Researcher: The binder covers a helix on a bacterial Dabb family protein, and its tail reaches onto the neighbouring strands.

The target sequence is MFIHNVYFWLAIGLDNEAIVAFEEGLESLCQSPPVKSGYYGTPADTHRDVVVNNYSYGMVLIFDDKAGQDAYQVGEVHQCFVAQHMSKWERVVVYDIQTQ

The starting 68-residue minibinder is SEEEEKEKAKLRPMIANLIKVIARRFGDEMEDEVKEFRKALKDNADDLEFLKALFKILMDILEDDIYV

This is the structural model for those sequences.
């Protein structure tokens, strides 16, 4: 499988309407073809030196293979998400995992 | 067609937002390009194929920022 992990740091001062729209956007990405399984959320209440918990939202998308991720990246749902919401984040970190 | 009008109506605000993001991230470095992109959007707002091409150009400029 191919697992796409994305962590967003949102800009300070976004109003509630902008946050709600962003969350709806993440939900749409999670449900979009060819995503096999998608999840999003906020940092869990875990605190250790190795835990990064200062991001705003994390998203995990699971694909059958890299071709699925490539199709997602050029897909209409993804392009609309970026064009509509990109102004809302200041930082993004991505970890792509190829399962053994 | 009604389908084409919906697509144009969707593309115009998305293009405007992408131009705003480019202006914010690149500042003076792309000041002239931002002016040209805004003019191009205004002058070609009814041309679906032009809007699609402009959208792709703006997304390509933001390449690393859009890998979500």
């Amino acid at each position: 499988m191919f697992i796409h992990n994305v962590y967003f740091w949102l800009a300070i001062g976004l109003d509630n309407e902008a946050i709600v729209a962003f969350e709806e956007g993440l939900e749409s990405l999670c449900q979009s073809p060819p995503v096999k399984s998608g999840y999003y959320g906020t940092p869990a209440d875990t605190h250790r030196d190795v835990v990064v918990n200062n991001y705003s939202y994390g998203m995990v998308l699971i694909f059958d293979d890299k071709a699925g991720q490539d199709a997602y990246q050029v897909g209409e749902v993804h392009q609309c998400f970026v064009a509509q919401h990109m102004s809302k984040w200041e930082r993004v970190v991505v970890y792509d995992i190829q399962t053994q | 067609s009604e389908e084409e009008e919906k697509e144009k109506a969707k593309l115009r605000p998305m293009i405007a937002n992408l131009i705003k993001v480019i202006a914010r991230r690149f500042g003076d470095e792309m000041e002239d390009e931002v002016k040209e992109f805004r003019k191009a959007l205004k002058d070609n707002a009814d041309d679906l194929e032009f809007l699609k091409a402009l959208f792709k150009i703006l997304m390509d400029i933001l390449e690393d920022d859009i890998y979500v």

Modeller: Every structure here, and every gain, loss or tie, is a computational estimate rather than a measurement.

Researcher: The first step puts threonine in place of binder Arg24, which hydrogen-bonds to the backbone of target Ser87. Would dropping it mean missing a better binder?

Modeller: No, predicted binding is about the same. Thr24 makes no lasting contact, so that bond seems dispensable. The starting design remains the reference, the best so far, on which each step builds.

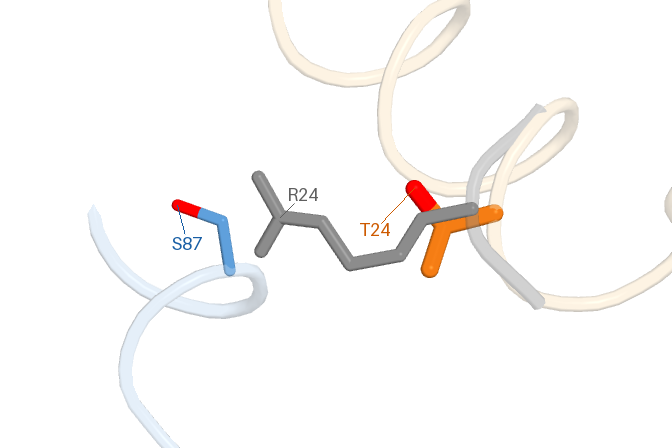
Threonine in place of Arg24 by target Ser87, with the old side chain gray, the new one orange and the target blue. These views use one predicted model apiece and draw its polar contacts as dashes; some don't hold up in repeat predictions, and the text doesn't count them.

Researcher: Next come isoleucine in place of Val21, phenylalanine in place of Asp65 and methionine in place of Ile66. All three originals touch target Met86; Val21 also meets Ser87, and Ile66 meets Val82 and His78. What happens to affinity?

Modeller: Predicted affinity falls sharply. No reliable complex emerges, so I can't single out a cause.

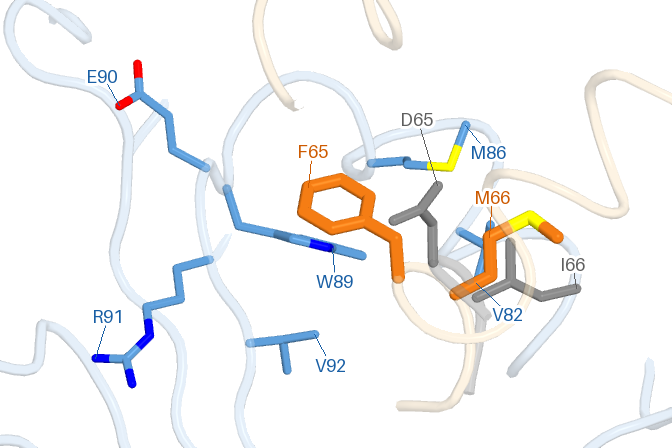
Methionine in place of Ile66 and phenylalanine in place of Asp65, with target Val82, Met86 and Trp89 to Val92.

Researcher: Take aspartate in place of Lys56, glutamate in place of Asp60 and alanine in place of Ile66. Of the originals, only Ile66 holds the target, at His78, Val82 and Met86. Does this variant bind more tightly?

Modeller: Yes, in the prediction, and it becomes the reference. Ala66 keeps Val82 and the backbone bond to His78, which binder Val68 now also bonds. Asp56 grazes target Gln79; Glu60 stays clear. A smaller residue may let the tail settle, but the three substitutions share the credit.

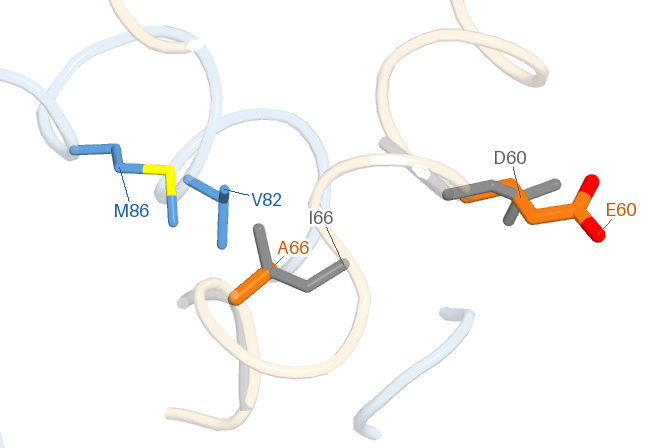
Alanine in place of Ile66 and glutamate in place of Asp60, with target Val82 and Met86.

Researcher: Now serine in place of Phe55, asparagine in place of Met59 and glutamine in place of Tyr67. Phe55 covers target Gln79 and Ala83, and Met59 covers Gln79 and Val82. Tyr67 lies against His4, Gln73, Val94 and Asp96, hydrogen-bonding to Gln69 and Asp96. True or false: affinity rises.

Modeller: False; predicted affinity plunges, with no dependable pose. Making three packing residues smaller and more polar probably removes too much buried surface.

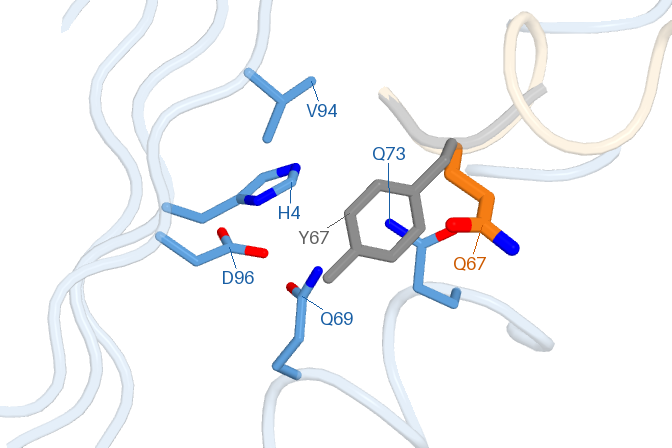
Glutamine in place of Tyr67, with target His4, Gln69, Gln73, Val94 and Asp96.

Researcher: Any benefit from leucine in place of Phe55, the ring on target Gln79 and Ala83?

Modeller: None; it's a large predicted liability. Leu55 reaches only Gln79. Binder Lys10 gains a salt bridge to target Glu76, but Met14, Asn17 and Val21 on the binder's first helix each lose a contact. Hydrophobicity alone seems insufficient here.

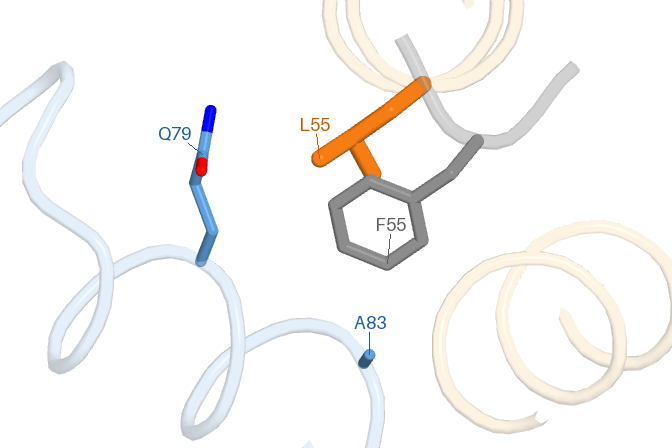
Leucine in place of Phe55, with target Gln79 and Ala83.

Researcher: I'm tempted to skip valine in place of Leu18, which rests on target Ala83. Would I miss a better binder?

Modeller: No, predicted binding declines steeply. Val18 still touches Ala83, so the contacts don't explain it. Perhaps the shorter, branched side chain supports the binder's helix poorly.

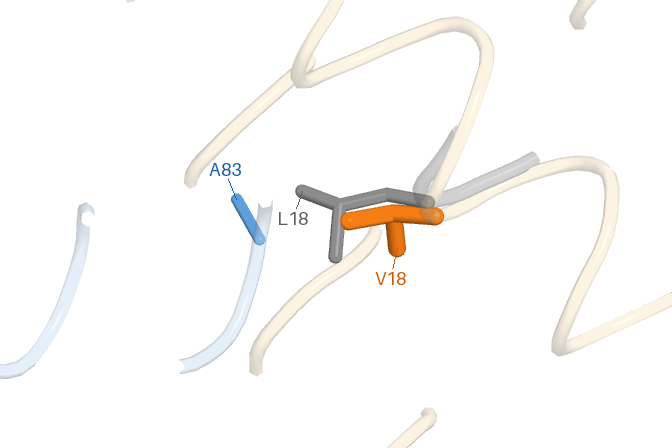
Valine in place of Leu18, with target Ala83.

Researcher: In the reference, Asp65 only brushes target Met86 and Trp89. What does tyrosine in place of Asp65 do?

Modeller: It raises predicted affinity and joins the reference. Tyr65 packs against Met86, and binder Arg24 engages Ser87. An uncharged ring plausibly suits this greasy patch better than a carboxylate.

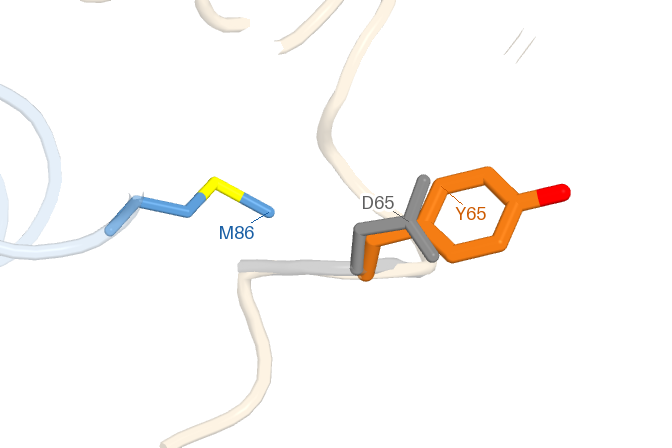
Tyrosine in place of Asp65, with target Met86.

Researcher: Consider arginine in place of Asn17, valine in place of Phe55 and leucine in place of Tyr65. Asn17 hydrogen-bonds to target Ser87 and the Ala83 backbone, Phe55 covers Gln79 and Ala83, and Tyr65 covers Met86. Is binding tighter?

Modeller: No, it's modelled as far weaker. Arg17 keeps only Ser87, Val55 loses contact, and Leu65 holds Met86 while adding a backbone bond to Trp89. Binder Met14 and Leu18 lose packing too. Losing Phe55 is a likely contributor, given the leucine result.

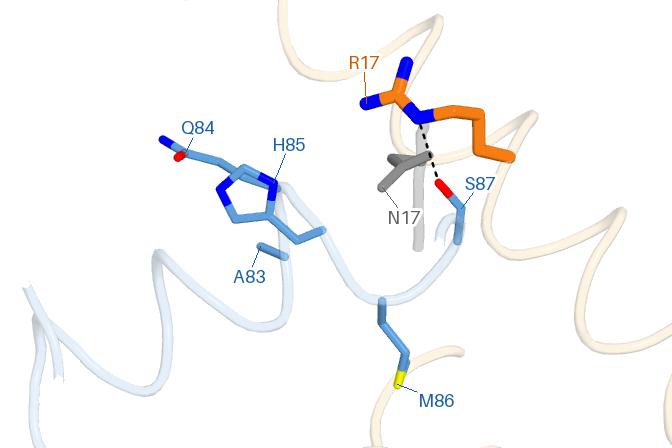
Arginine in place of Asn17, with target Ala83 to Ser87.

Researcher: Met59 lies against target Gln79 and Val82. True or false: aspartate in place of Met59 boosts affinity.

Modeller: False; computed affinity drops heavily, and the binder finds no convincing position. A short, charged side chain is probably costly to bury against valine.

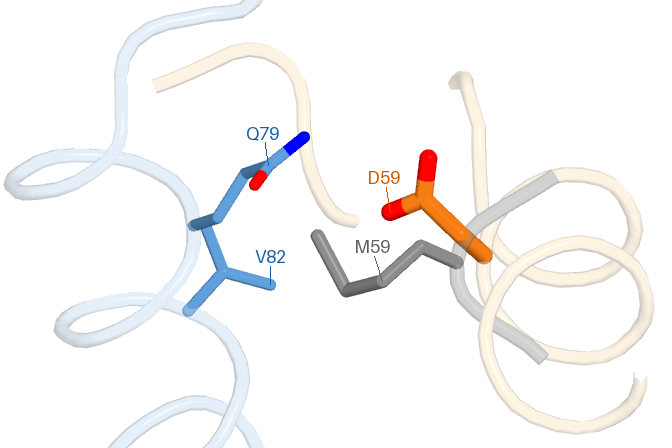
Aspartate in place of Met59, with target Gln79 and Val82.

Researcher: Take tyrosine in place of both Arg25 and Phe55, with phenylalanine in place of Tyr65. Arg25 grazes target Met86 and Trp89, Phe55 covers Gln79 and Ala83, and Tyr65 covers Met86. Any benefit?

Modeller: None; the predicted loss is large. Phe65 spreads over Met86, Trp89 and Glu90, but Tyr25 makes no lasting contact, Tyr55 only skims Ala83, and binder Met14 loses its packing. The added hydroxyl at 55 may disturb the fit, though it isn't isolated.

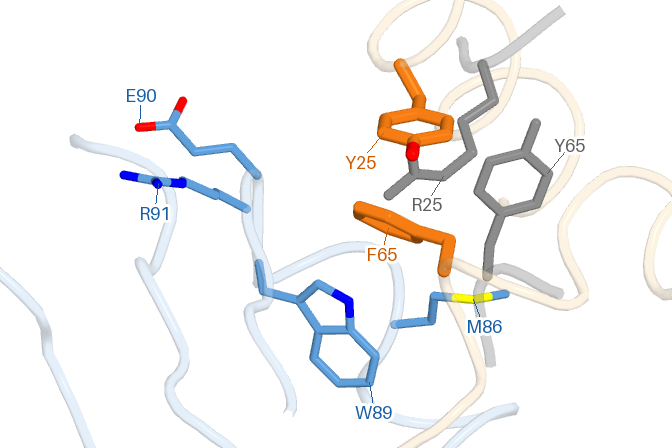
Phenylalanine in place of Tyr65 and tyrosine in place of Arg25, with target Met86 and Trp89 to Arg91.

Researcher: Would I miss a better binder by dropping histidine in place of Phe55, over target Gln79 and Ala83?

Modeller: No, predicted binding is much poorer. His55 holds neither residue, and binder Met14 leaves Cys80 and Gln84. The site appears to need phenylalanine's size and nonpolar face together.

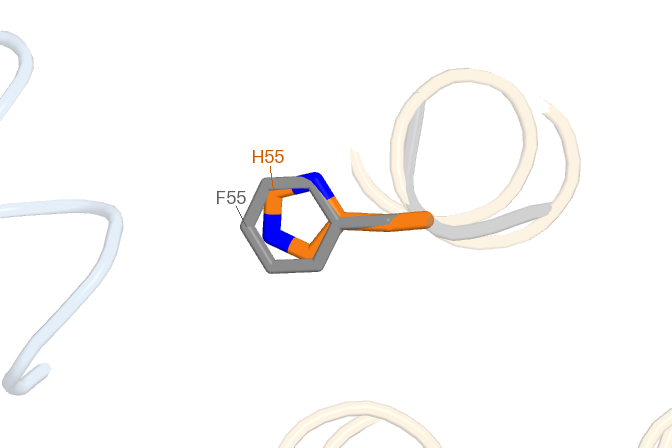
Histidine in place of Phe55, with the old binder laid onto the new pose and no target residue close enough to draw.

Researcher: What does lysine in place of Arg25, which skims target Met86 and Trp89, do to affinity?

Modeller: Nothing meaningful; predicted affinity holds steady, so the reference stands. Lys25 has no stable contact, and binder Arg24 releases Ser87, again suggesting that link matters little.

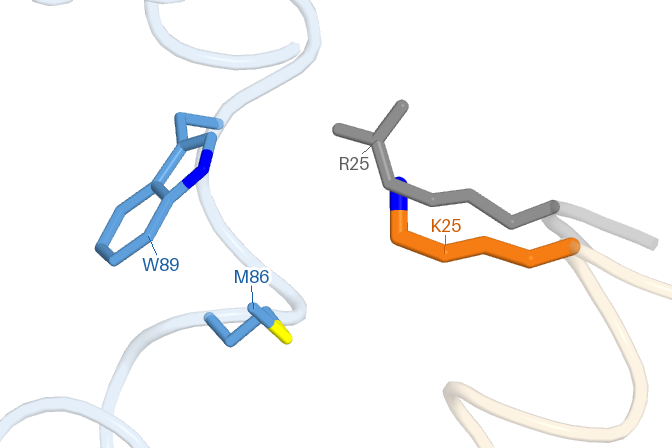
Lysine in place of Arg25, with target Met86 and Trp89.

Researcher: Asn17 hydrogen-bonds to target Ala83 and Ser87. With leucine in place of Asn17, does the variant bind more tightly?

Modeller: No, far less tightly in the model. Leu17 merely brushes Ala83 and Gln84, and new contacts between binder Tyr65 and target Trp89 don't compensate. Leucine's side chain cannot hydrogen-bond, which likely explains the loss.

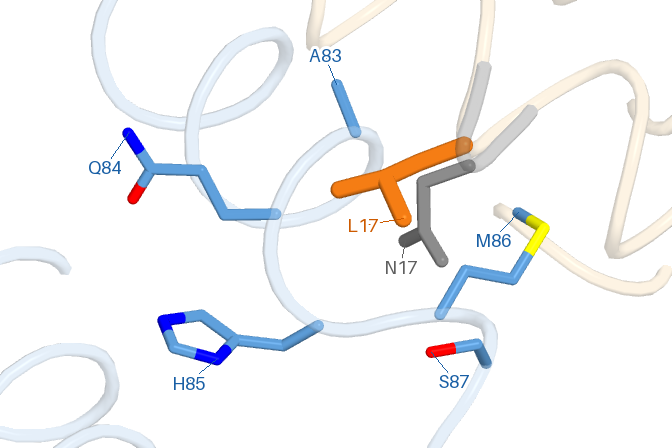
Leucine in place of Asn17, with target Ala83 to Ser87.

Researcher: Lys20 lightly touches target Ser87. True or false: arginine in place of Lys20 boosts affinity.

Modeller: False; predicted affinity goes down. Arg20 makes no lasting contact, and binder Asn17 loses its bond to Ser87. The bulkier tip may disturb that neighbour.

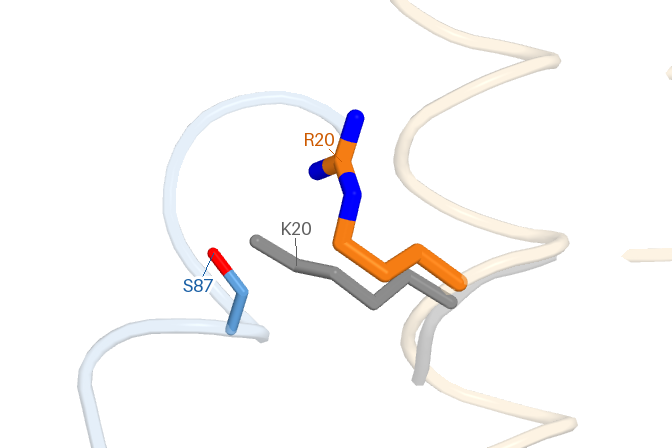
Arginine in place of Lys20, with target Ser87.

Researcher: Next are lysine in place of Met14, glutamate in place of Lys20 and isoleucine in place of Val21. Met14 covers target Cys80, Ala83 and Gln84, Lys20 grazes Ser87, and Val21 meets Met86 and Ser87. Any benefit?

Modeller: None; predicted binding is far worse, with no trustworthy pose. Burying a charge at 14 could be responsible, but Ile21 also featured in an earlier large loss.

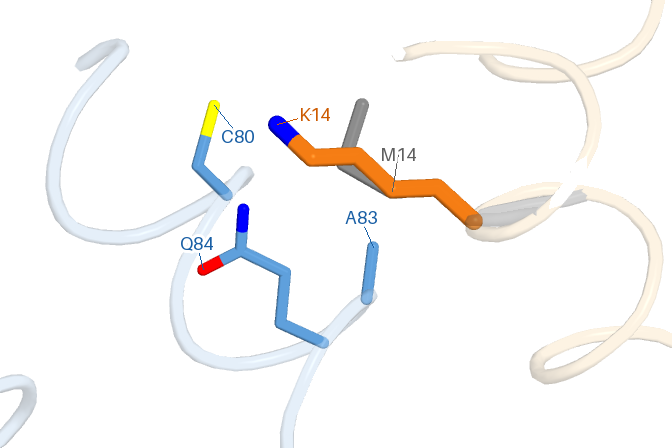
Lysine in place of Met14, with the variant laid onto the earlier design's pose beside target Cys80, Ala83 and Gln84.

Researcher: Take isoleucine in place of Lys20, glutamate in place of Asp56 and tyrosine in place of Glu63. Among the originals, only Lys20 even brushes the target, at Ser87. Would skipping these mean missing a better binder?

Modeller: No, computed binding is about level, and the reference stays. None of the new residues holds the target, which probably explains the tolerance.

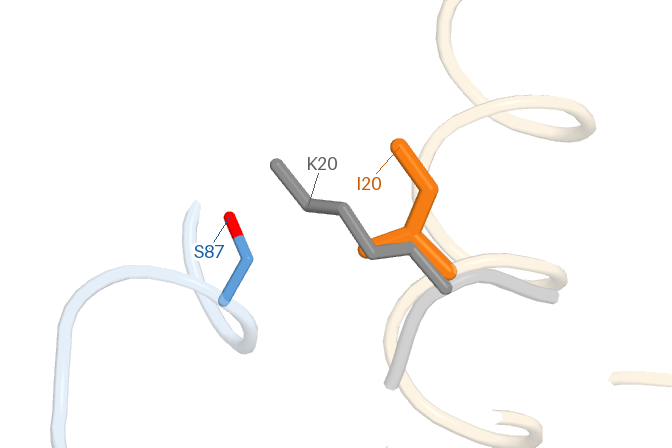
Isoleucine in place of Lys20, with target Ser87.

Researcher: What does phenylalanine in place of Tyr65, on target Met86, do by itself?

Modeller: Predicted affinity hardly moves, so tyrosine stays. Phe65 touches Met86 only lightly. The hydroxyl seems unnecessary, and the earlier gain may partly reflect removing aspartate.

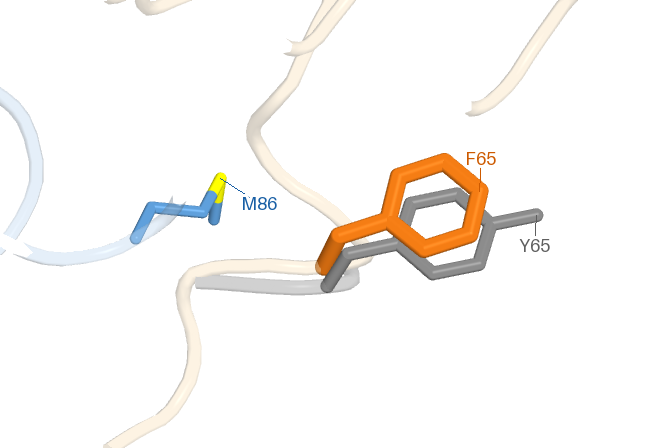
Phenylalanine in place of Tyr65, with target Met86.

Researcher: Arg25 skims target Met86 and Trp89. With methionine in place of Arg25, is binding tighter?

Modeller: Yes, it's predicted to be tighter, and this becomes the reference. Met25 only grazes Met86, but binder Ala66 now packs against that residue. Since lysine changed little, removing charge beside this nonpolar patch may be what helps.

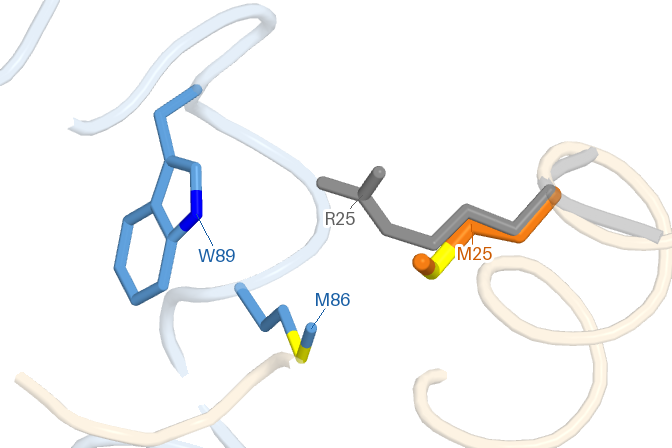
Methionine in place of Arg25, with target Met86 and Trp89.

Researcher: Which design is best overall?

Modeller: That one, carrying Met25, Asp56, Glu60, Tyr65 and Ala66. Its predicted binding is far better than the starting design's, and its interface is modelled with confidence.

Its sequence is SEEEEKEKAKLRPMIANLIKVIARMFGDEMEDEVKEFRKALKDNADDLEFLKALFDILMEILEDYAYV

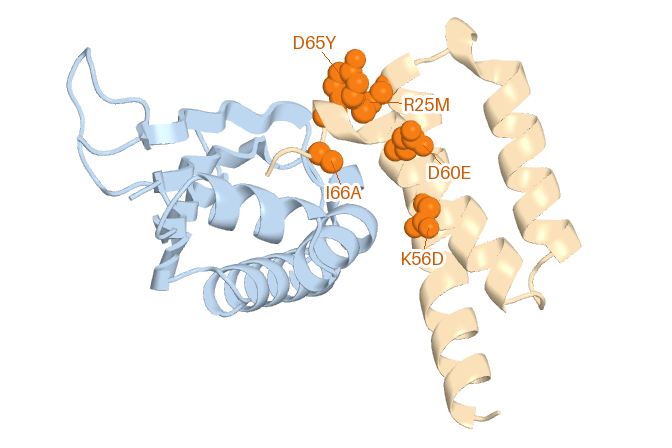
The final complex, with the target pale blue, the binder pale orange and side chains that differ from the start as orange spheres.

Researcher: What does this target want from a binder?

Modeller: The predictions favor nonpolar cover along the target helix from Gln79 to Met86, supplied by binder Met14, Leu18, Val21, Phe55, Met59 and Leu62, with Asn17 hydrogen-bonding to target Ala83 and Ser87. Near target Met86, they favor methionine at binder position 25, an aromatic ring at 65 and possibly a small residue at 66.

On the target's strands, the modelled anchors are binder Tyr67 and Val68, though neither is varied alone. Val68 nestles among target Val6, Phe8, Phe81, Trp89 and Val92, with backbone bonds to His4 and Tyr72.

The predictions argue against replacing binder Phe55, shortening Leu18, removing Asn17's polar group, or putting aspartate at 59 or arginine at 20. Positions 24, 56 and 63 look more forgiving.